# Minibinder mutations against a DUF3805 domain-containing protein

The binder covered a face of β-strands on the target, a DUF3805 domain-containing protein from Alcanivoracaceae, along with neighbouring loops and a helical rim. Valine, leucine, methionine and aromatic side chains made much of this surface hydrophobic, while aspartates and glutamates gave it a negative charge. All structures and binding outcomes described here were computed, not measured.

Target sequence: MSDFNEIGWSLDVPEGWDAEDMDDVALFSNPDGVGVLQVAGMEKDVPVTPEDLDMLAEEQLAAGLRAERVIVGDFRGISFVQRSDEEFWQFWYLAADRLALVITYSCADEDRNEEIEQVREMIGSLALEQ

Starting binder sequence: EEEEEEEEALEELIEKILEAYENFLRQSPKIEDKLSGFKNSNVRKVVEQIFITKIKLLIFFYLSKVEEEEERRRRRRRRRRR

Backbone model:
Amino acid sequence: MSDFNEIGWSLDVPEGWDAEDMDDVALFSNPDGVGVLQVAGMEKDVPVTPEDLDMLAEEQLAAGLRAERVIVGDFRGISFVQRSDEEFWQFWYLAADRLALVITYSCADEDRNEEIEQVREMIGSLALEQ
Amino acid sequence: EEEEEEEEALEELIEKILEAYENFLRQSPKIEDKLSGFKNSNVRKVVEQIFITKIKLLIFFYLSKVEEEEERRRRRRRRRRR
Repeated sequence: MSDFNEIGWSLDVPEGWDAEDMDDVALFSNPDGVGVLQVAGMEKDVPVTPEDLDMLAEEQLAAGLRAERVIVGDFRGISFVQRSDEEFWQFWYLAADRLALVITYSCADEDRNEEIEQVREMIGSLALEQ
Repeated sequence: EEEEEEEEALEELIEKILEAYENFLRQSPKIEDKLSGFKNSNVRKVVEQIFITKIKLLIFFYLSKVEEEEERRRRRRRRRRR
């Protein structure tokens, strides 16, 4: 497990996973794995509110998806699972103080259980960095 | 005055969106190549979601600034009217 640091936040990266920083978006994937986790953040001038997270998640809310409340590491917010016959997607819209995070994980639906525990460990290690 | 500040903020948002789009065009082939080996992965949708996420956050930040400026104006008006 290694530490990945970005301006404002960090998480632990499991052995075998690659991390790529593309300015405003971090991508995590295992070359021998099945999916991709992406993390992007933005800092406000005032604390992030639940209404802010609803605004970011408008697409999922308008589609009628049920929000799950989550607390992961230093962050809290809402999460959505969107499945089809071929694809598994999970979205997180999280906040800590003035930092908002938008996180997605996706893979083939048949593979949805291959990495999900590792993904939960990664997201559970989220830390607000000041 | 304040019209000039709002125009400057909007121009900055547009510039950041254009920069994000150019970075996306540069980076997307690299991401697609890296992900090309994943079984049953919809690599194109993953790449598109990355870009959509960047744009959502830029617009979110801009709207946040506009909302705070409107709140400051409302507070100033209330104080003057007593």

The 82-residue minibinder met the target with two helices and their connecting loop. Each candidate was made from the current lead, initially the starting design, and compared with it.

1. With binder leucine 35 to arginine in helix 1 and glutamate 68 to arginine in helix 2, predicted affinity decreased sharply. Leu35 had rested on target Val36, and Glu68 had sat near the like-charged target Asp45. The candidate could not be placed reliably on the target, so no new contacts could explain the loss. Putting a charge against a hydrophobic residue was one possible cause. Neither mutation was kept.

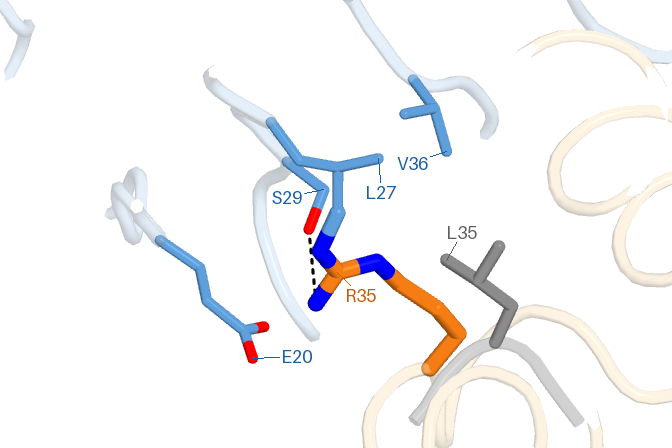
Leucine 35 to arginine near target Glu20, Leu27, Ser29 and Val36, with the old side chain gray, the new one orange and target residues blue. Dashes in these pictures mark polar contacts in a single prediction; the text counts only contacts that most of the models share.

2. Under phenylalanine 38 to arginine, in the binder's loop, predicted affinity moved upward. The ring had lain across target Ser29 to Pro31 and Val34 to Val36. Arginine still touched Pro31, and formed a salt bridge with target Asp18 and a hydrogen bond to Ser29, while binder Lys34 lost its own bridge to Asp18. A flexible side chain may have suited this partly polar edge better than a ring. This candidate became the current lead.

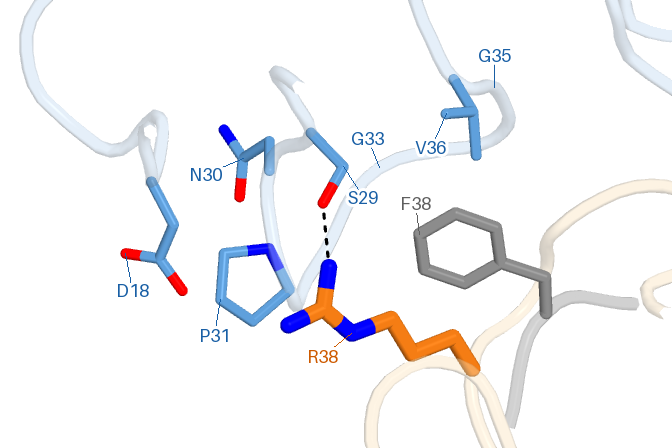
Phenylalanine 38 to arginine, with target Asp18, Ser29, Pro31 and Val36.

3. Combining arginine 38 to phenylalanine with lysine 39 to asparagine in the binder's loop was predicted to reduce affinity. Phenylalanine regained its broad packing but gave up the bonds to target Asp18 and Ser29. Position 39 only grazed the target in either form. Undoing the previous gain was probably enough to explain the result, and the lead kept Arg38.

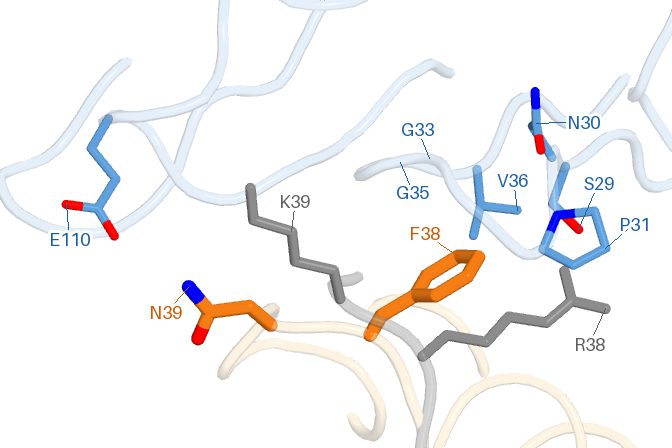
Arginine 38 to phenylalanine and lysine 39 to asparagine, with target Ser29, Pro31, Gly33 and Val36.

4. For phenylalanine 60 to lysine in binder helix 2, modelled binding deteriorated relative to the current lead. The ring had nestled among target Lys44, Asp52, Met55, Leu56 and Ala100. Of these, lysine retained only Met55 and Leu56. Its new salt bridge to target Glu58 apparently could not repay the packing lost when a slender chain replaced a broad ring.

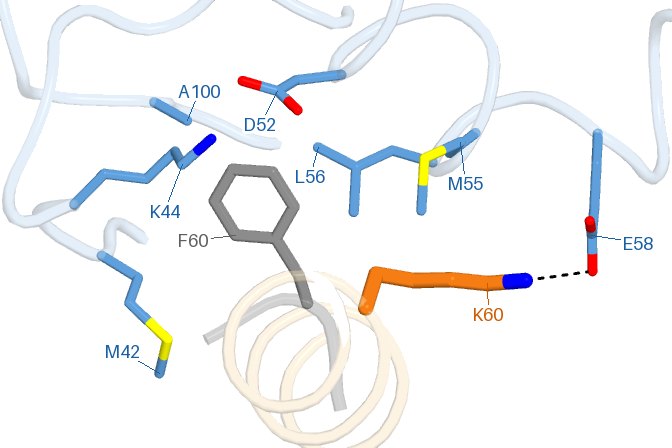
Phenylalanine 60 to lysine, with target Lys44, Met55, Leu56, Glu58 and Ala100.

5. With glutamine 49 to methionine and lysine 65 to phenylalanine in binder helix 2, predicted recognition of the target was poorer. Methionine touched target Gln38, Trp89 and Thr104 just as glutamine had. Phe65 lost the salt bridge to target Asp45 and found no lasting contact. Either the missing amide or the change at position 65 could have mattered; their effects were not separated.

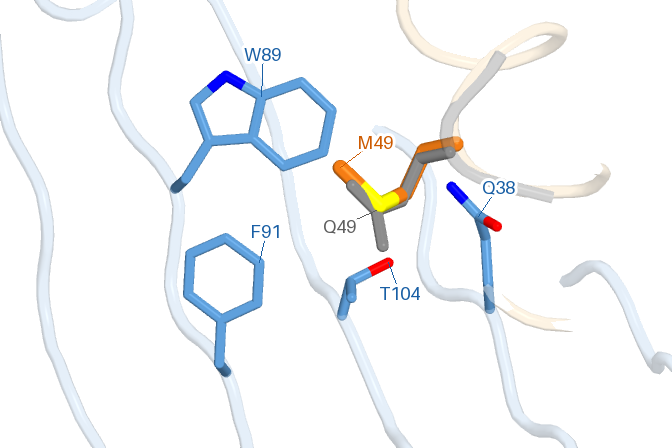
Glutamine 49 to methionine, with target Gln38, Trp89, Phe91 and Thr104.

6. For the candidate carrying lysine 34 to valine and leucine 35 to arginine in helix 1, computed affinity decreased greatly. Valine gave up a salt bridge to target Glu20, Arg35 remained against target Val36, and binder Arg38 lost its packing on target Pro31. Both this candidate and the first put arginine at position 35, suggesting that a charge there was costly, although neither tested it alone.

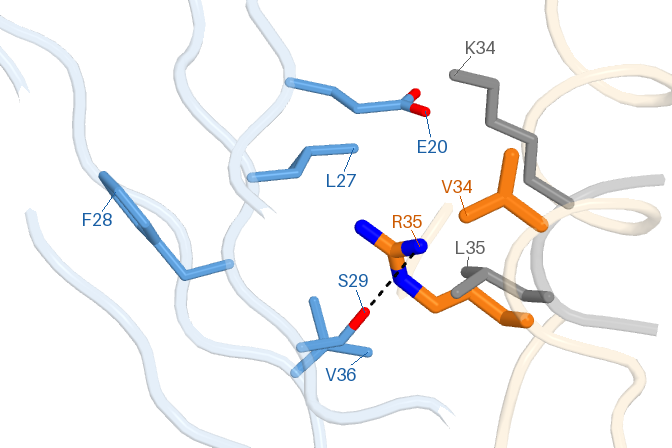
Lysine 34 to valine and leucine 35 to arginine, with target Glu20, Leu27, Ser29 and Val36.

7. Under arginine 38 to methionine, the binder's predicted affinity did not move appreciably. This loop position traded its bonds to target Asp18 and Ser29 for packing against Ser29, Val34 and Gly35. The salt bridge therefore seemed dispensable when another flexible side chain filled the site. Arg38 stayed in the lead.

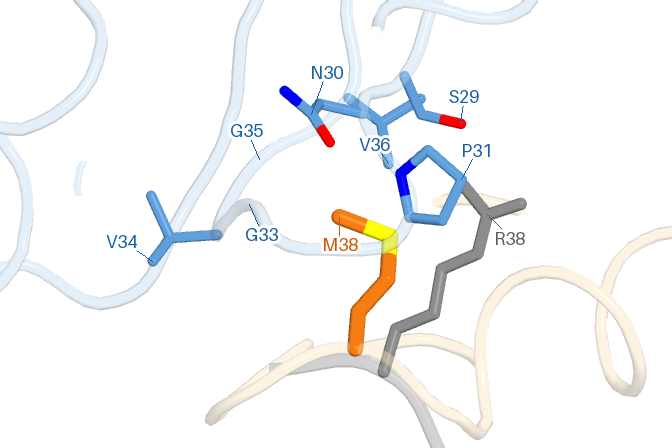
Arginine 38 to methionine, with target Ser29, Pro31, Val34 and Gly35.

8. Leucine 58 to glutamine in binder helix 2 was roughly neutral for predicted affinity. Both side chains merely brushed target Met42, so there was probably little hydrophobic contact to lose. Hydrogen bonds gained elsewhere, to target Asp23 and the backbone of target Leu56, brought no evident benefit, and the mutation was not adopted.

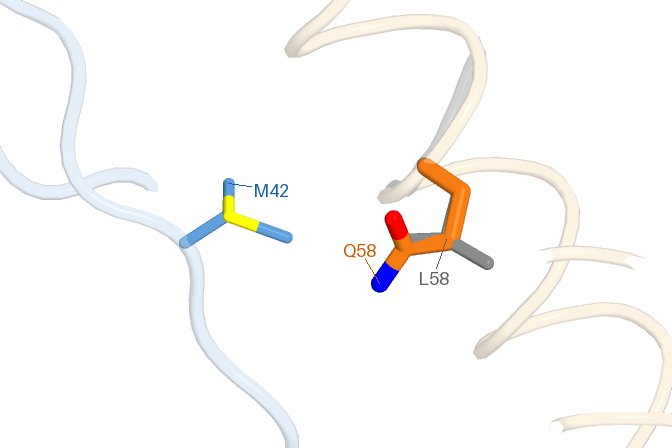
Leucine 58 to glutamine, beside target Met42.

9. For binder leucine 35 to isoleucine with phenylalanine 60 to tyrosine, predicted binding deteriorated. Isoleucine preserved the contact with target Val36. Tyrosine hydrogen-bonded to target Asp52 but no longer packed against target Lys44 or Ala100. The added hydroxyl may have shifted the ring out of its snug position, though isoleucine's different branching could also have contributed.

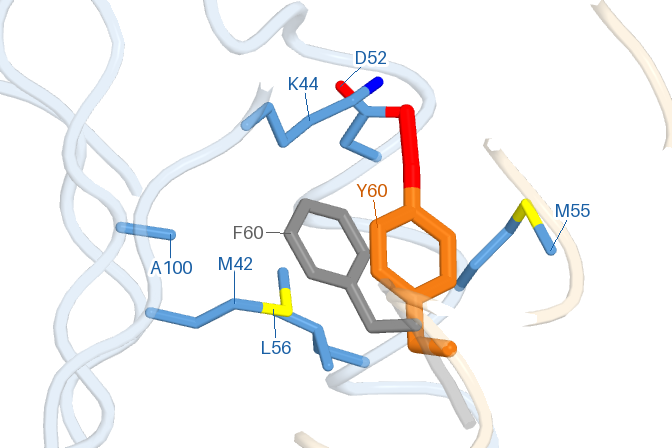
Phenylalanine 60 to tyrosine, with target Lys44, Asp52, Met55, Leu56 and Ala100.

10. With binder leucine 35 to isoleucine and leucine 58 to alanine, modelled recognition was poorer. Ile35 again met target Val36, while alanine lost only a glancing contact with target Met42. The contacts did not clearly explain the decline. Because position 58 had tolerated glutamine, a preference for leucine's shape at position 35 was plausible but unproven.

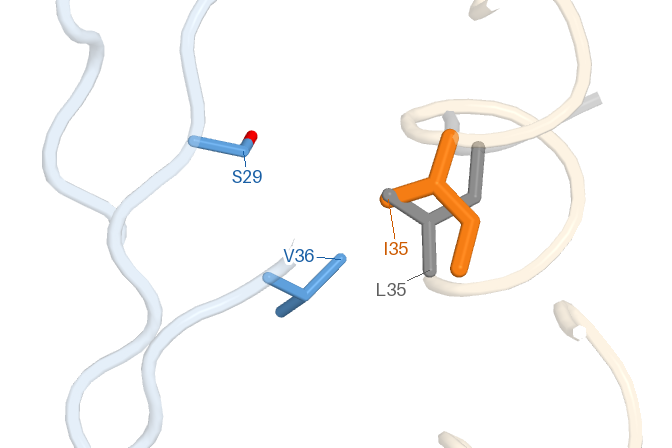
Leucine 35 to isoleucine, with target Ser29 and Val36.

11. With lysine 56 to tyrosine in helix 2, the binder's expected affinity decreased. Lysine had formed a salt bridge with target Glu59 and a hydrogen bond to target Tyr93, whereas the new ring scarcely reached target Leu56 and Glu59. This acidic rim appeared to prefer a flexible, positively charged side chain to a neutral aromatic one.

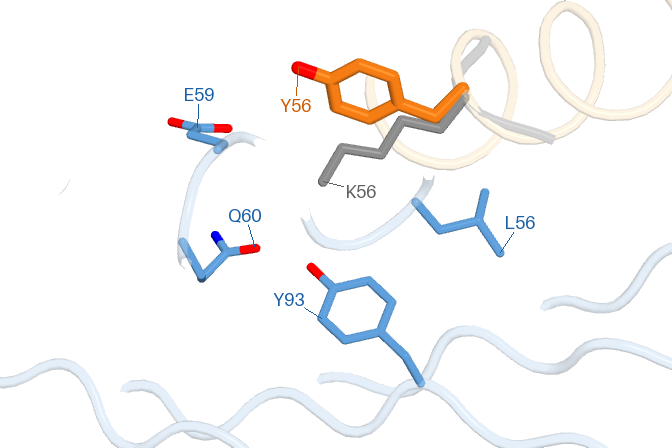
Lysine 56 to tyrosine, with target Leu56, Glu59, Gln60 and Tyr93.

12. Under arginine 38 to glutamate, the binder's computed affinity stayed about level. Glutamate kept the hydrogen bond to target Ser29 and the packing on Pro31, despite bringing a negative charge near target Asp18. Binder Lys34 regained its bridge to Asp18, perhaps compensating. Since arginine, methionine and glutamate fared alike, the earlier gain probably owed more to replacing phenylalanine than to adding positive charge. The lead was unchanged.

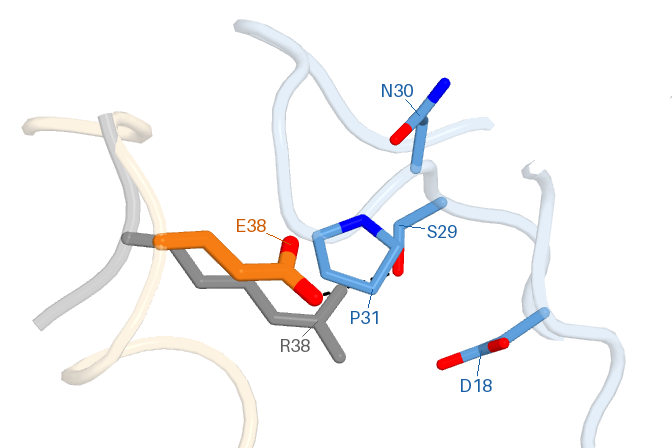
Arginine 38 to glutamate, with target Asp18, Ser29, Asn30 and Pro31.

13. Leucine 18 to glutamate in binder helix 1 was predicted to be an essentially affinity-neutral change. Neither residue made sustained contact with the target, which likely explained why so large a chemical difference mattered so little. The mutation was not carried forward.

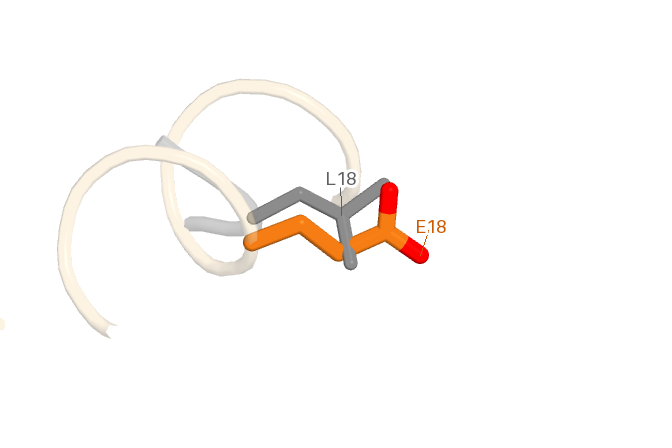
Leucine 18 to glutamate, with no target residue near enough to be drawn.

14. For binder asparagine 40 to methionine with lysine 65 to isoleucine, modelled binding remained much the same. In the loop, position 40 shifted its packing from target Val34 to Gly35 and Val36. In helix 2, the salt bridge to target Asp45 disappeared. Either that bridge contributed little or the new packing offset its loss. Neither mutation was retained.

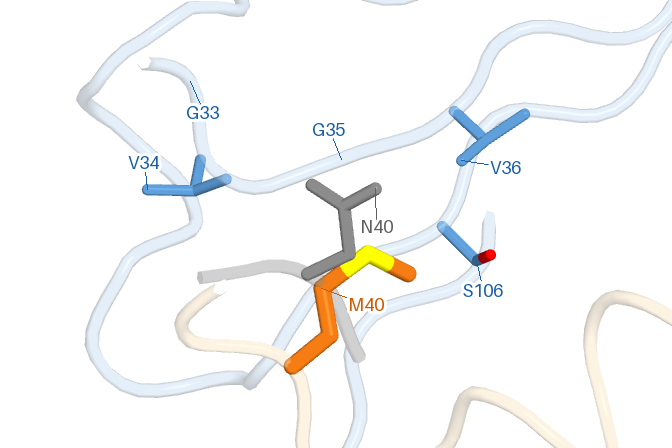
Asparagine 40 to methionine, with target Val34, Gly35, Val36 and Ser106.

15. With glutamate 19 to arginine in binder helix 1 and isoleucine 50 to tyrosine in helix 2, predicted recognition was better. Isoleucine had touched target Val25 and Leu27. Tyrosine lay against target Met22 and Val25 and hydrogen-bonded to the Met22 backbone, while its own backbone bonded to target Gln38. A ring offering both packing and a polar tip was a plausible cause. Position 19 had no stable contact before or after, but its charge reversal could also have helped near an acidic target. Both mutations entered the current lead.

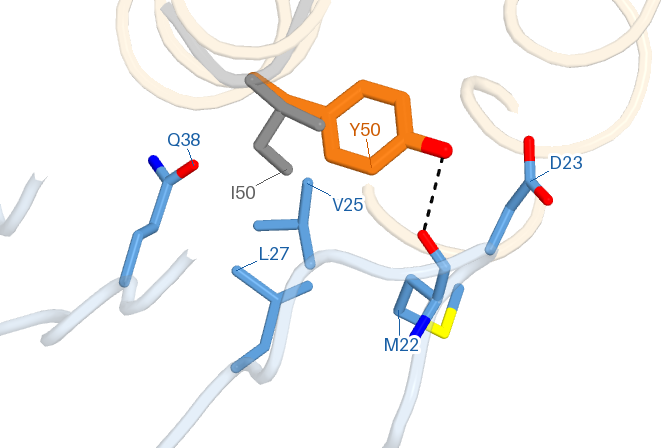
Isoleucine 50 to tyrosine, with target Met22, Asp23, Val25, Leu27 and Gln38.

16. With glutamine 27 to asparagine in helix 1 and isoleucine 52 to lysine in helix 2, the binder's predicted affinity increased. The shorter amide packed against target Met22 instead of Asp23. Ile52 had made no lasting contact, but lysine reached target Glu59 to form a salt bridge. Pairing a previously idle position with the acidic rim may have helped, although the mutations were not tested separately. Both were carried forward.

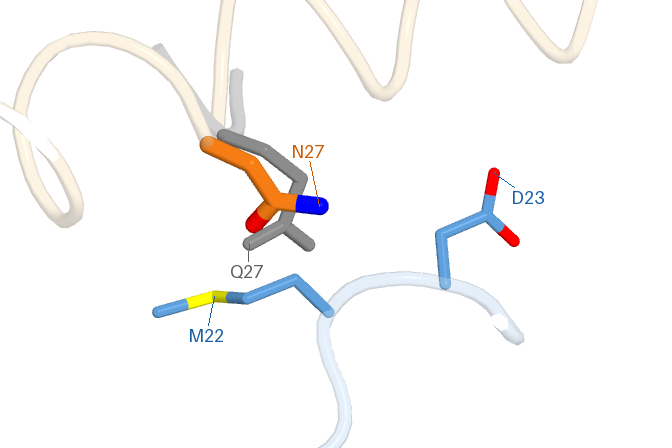
Glutamine 27 to asparagine, with target Met22 and Asp23.

17. Under phenylalanine 24 to lysine in helix 1 and glutamine 49 to arginine in helix 2, the binder's computed affinity moved downward. Arginine kept the contacts with target Trp89 and Thr104, adding packing on Phe91 and a salt bridge to Glu59. However, binder Asn23 and Lys54 lost bonds to target Asp23, and binder Tyr50 lost its bond to target Gln38, even as other bonds formed. These mixed changes gave no clear explanation. Position 24 never engaged the target steadily, but its ring might have supported the binder's fold.

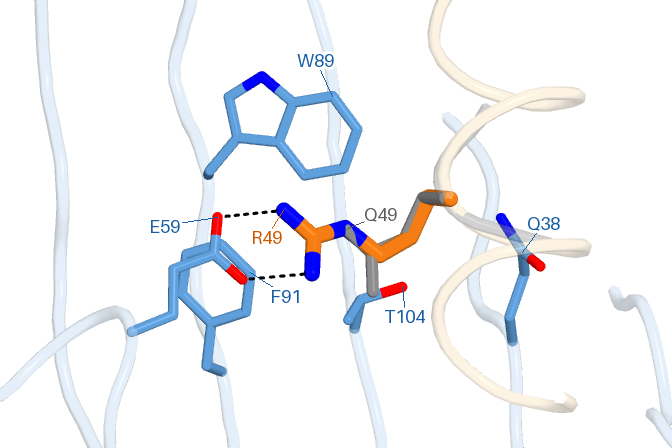
Glutamine 49 to arginine, with target Gln38, Glu59, Trp89, Phe91 and Thr104.

18. Binder lysine 34 to leucine together with phenylalanine 60 to histidine was modelled as an affinity-reducing change. Leucine touched target Glu20 but could not replace the salt bridges to Asp18 and Glu20. Histidine hydrogen-bonded to target Asp52 while losing contact with target Met42, Lys44 and Ala100. As with tyrosine, a more polar ring came with less packing, though either mutation could have caused the decline.

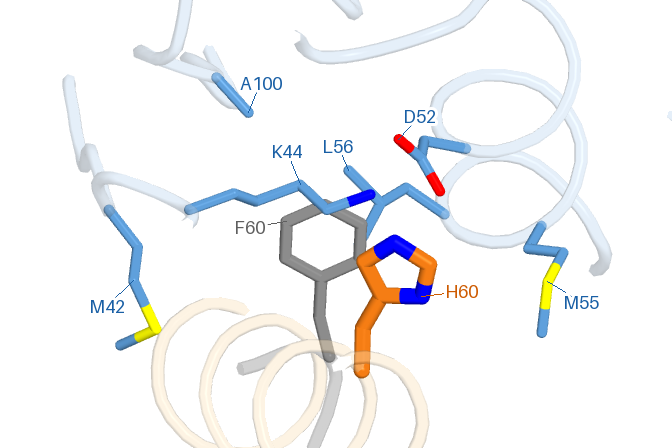
Phenylalanine 60 to histidine, with target Met42, Lys44, Asp52, Met55, Leu56 and Ala100.

19. For lysine 45 to alanine with valine 46 to methionine, early in binder helix 2, predicted binding deteriorated relative to the current lead. Alanine still touched target Trp89 but lost the salt bridge and packing with Glu87. Methionine extended beyond target Val36 to Gln38, Trp89 and Ser106, while binder Arg38 and Tyr50 lost hydrogen bonds to target Gly35 and Gln38, respectively. The missing charge pair, or crowding by methionine, may have outweighed the added packing.

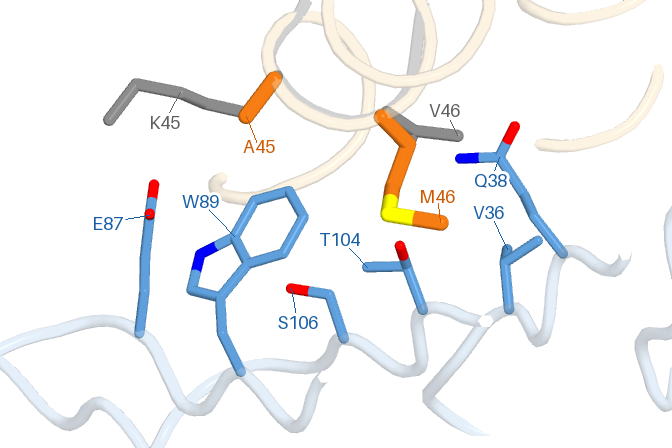
Lysine 45 to alanine and valine 46 to methionine, with target Val36, Gln38, Glu87, Trp89 and Ser106.

The best design overall was candidate 16, which differed from the start by Arg19, Asn27, Arg38, Tyr50 and Lys52. It was predicted to bind far better than the starting design, and its interface was modelled with confidence.

Final binder sequence: EEEEEEEEALEELIEKILRAYENFLRNSPKIEDKLSGRKNSNVRKVVEQYFKTKIKLLIFFYLSKVEEEEERRRRRRRRRRR

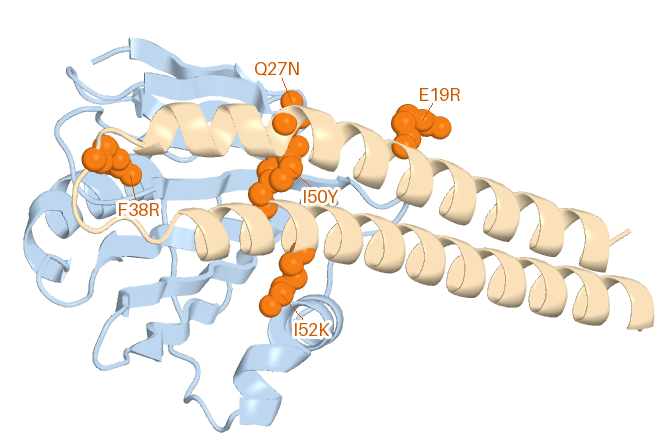
The final complex, with the target pale blue, the binder pale orange and side chains that differ from the start as orange spheres.

The predictions favored a binder that covered the target's hydrophobic surface with closely fitting side chains. Binder Phe60 sat between the strands and the helical rim, Leu35 and Val46 covered target Val36, and Tyr50 combined packing with hydrogen bonding at target Met22. Binder Ile31, Leu57 and Phe61 also packed in the interface but were never varied.

Around this core, the favored design answered acidic residues with lysines: binder Lys34 with target Asp18 and Glu20, Lys45 with target Glu87, and Lys52 with target Glu59, alongside binder Lys56 at the rim. Binder position 38 did better with a flexible, non-aromatic side chain, regardless of charge, while positions 18 and 58 each tolerated a polar replacement.

The predictions argued against lysine at binder position 60 and tyrosine at position 56. On the less direct evidence of paired mutations, they also discouraged polar rings at position 60, replacing Gln49, removing the charges of Lys34 or Lys45, and altering Leu35, above all to arginine. A new salt bridge or hydrogen bond did not by itself ensure better predicted binding, particularly where it came at the expense of the packing around Phe60.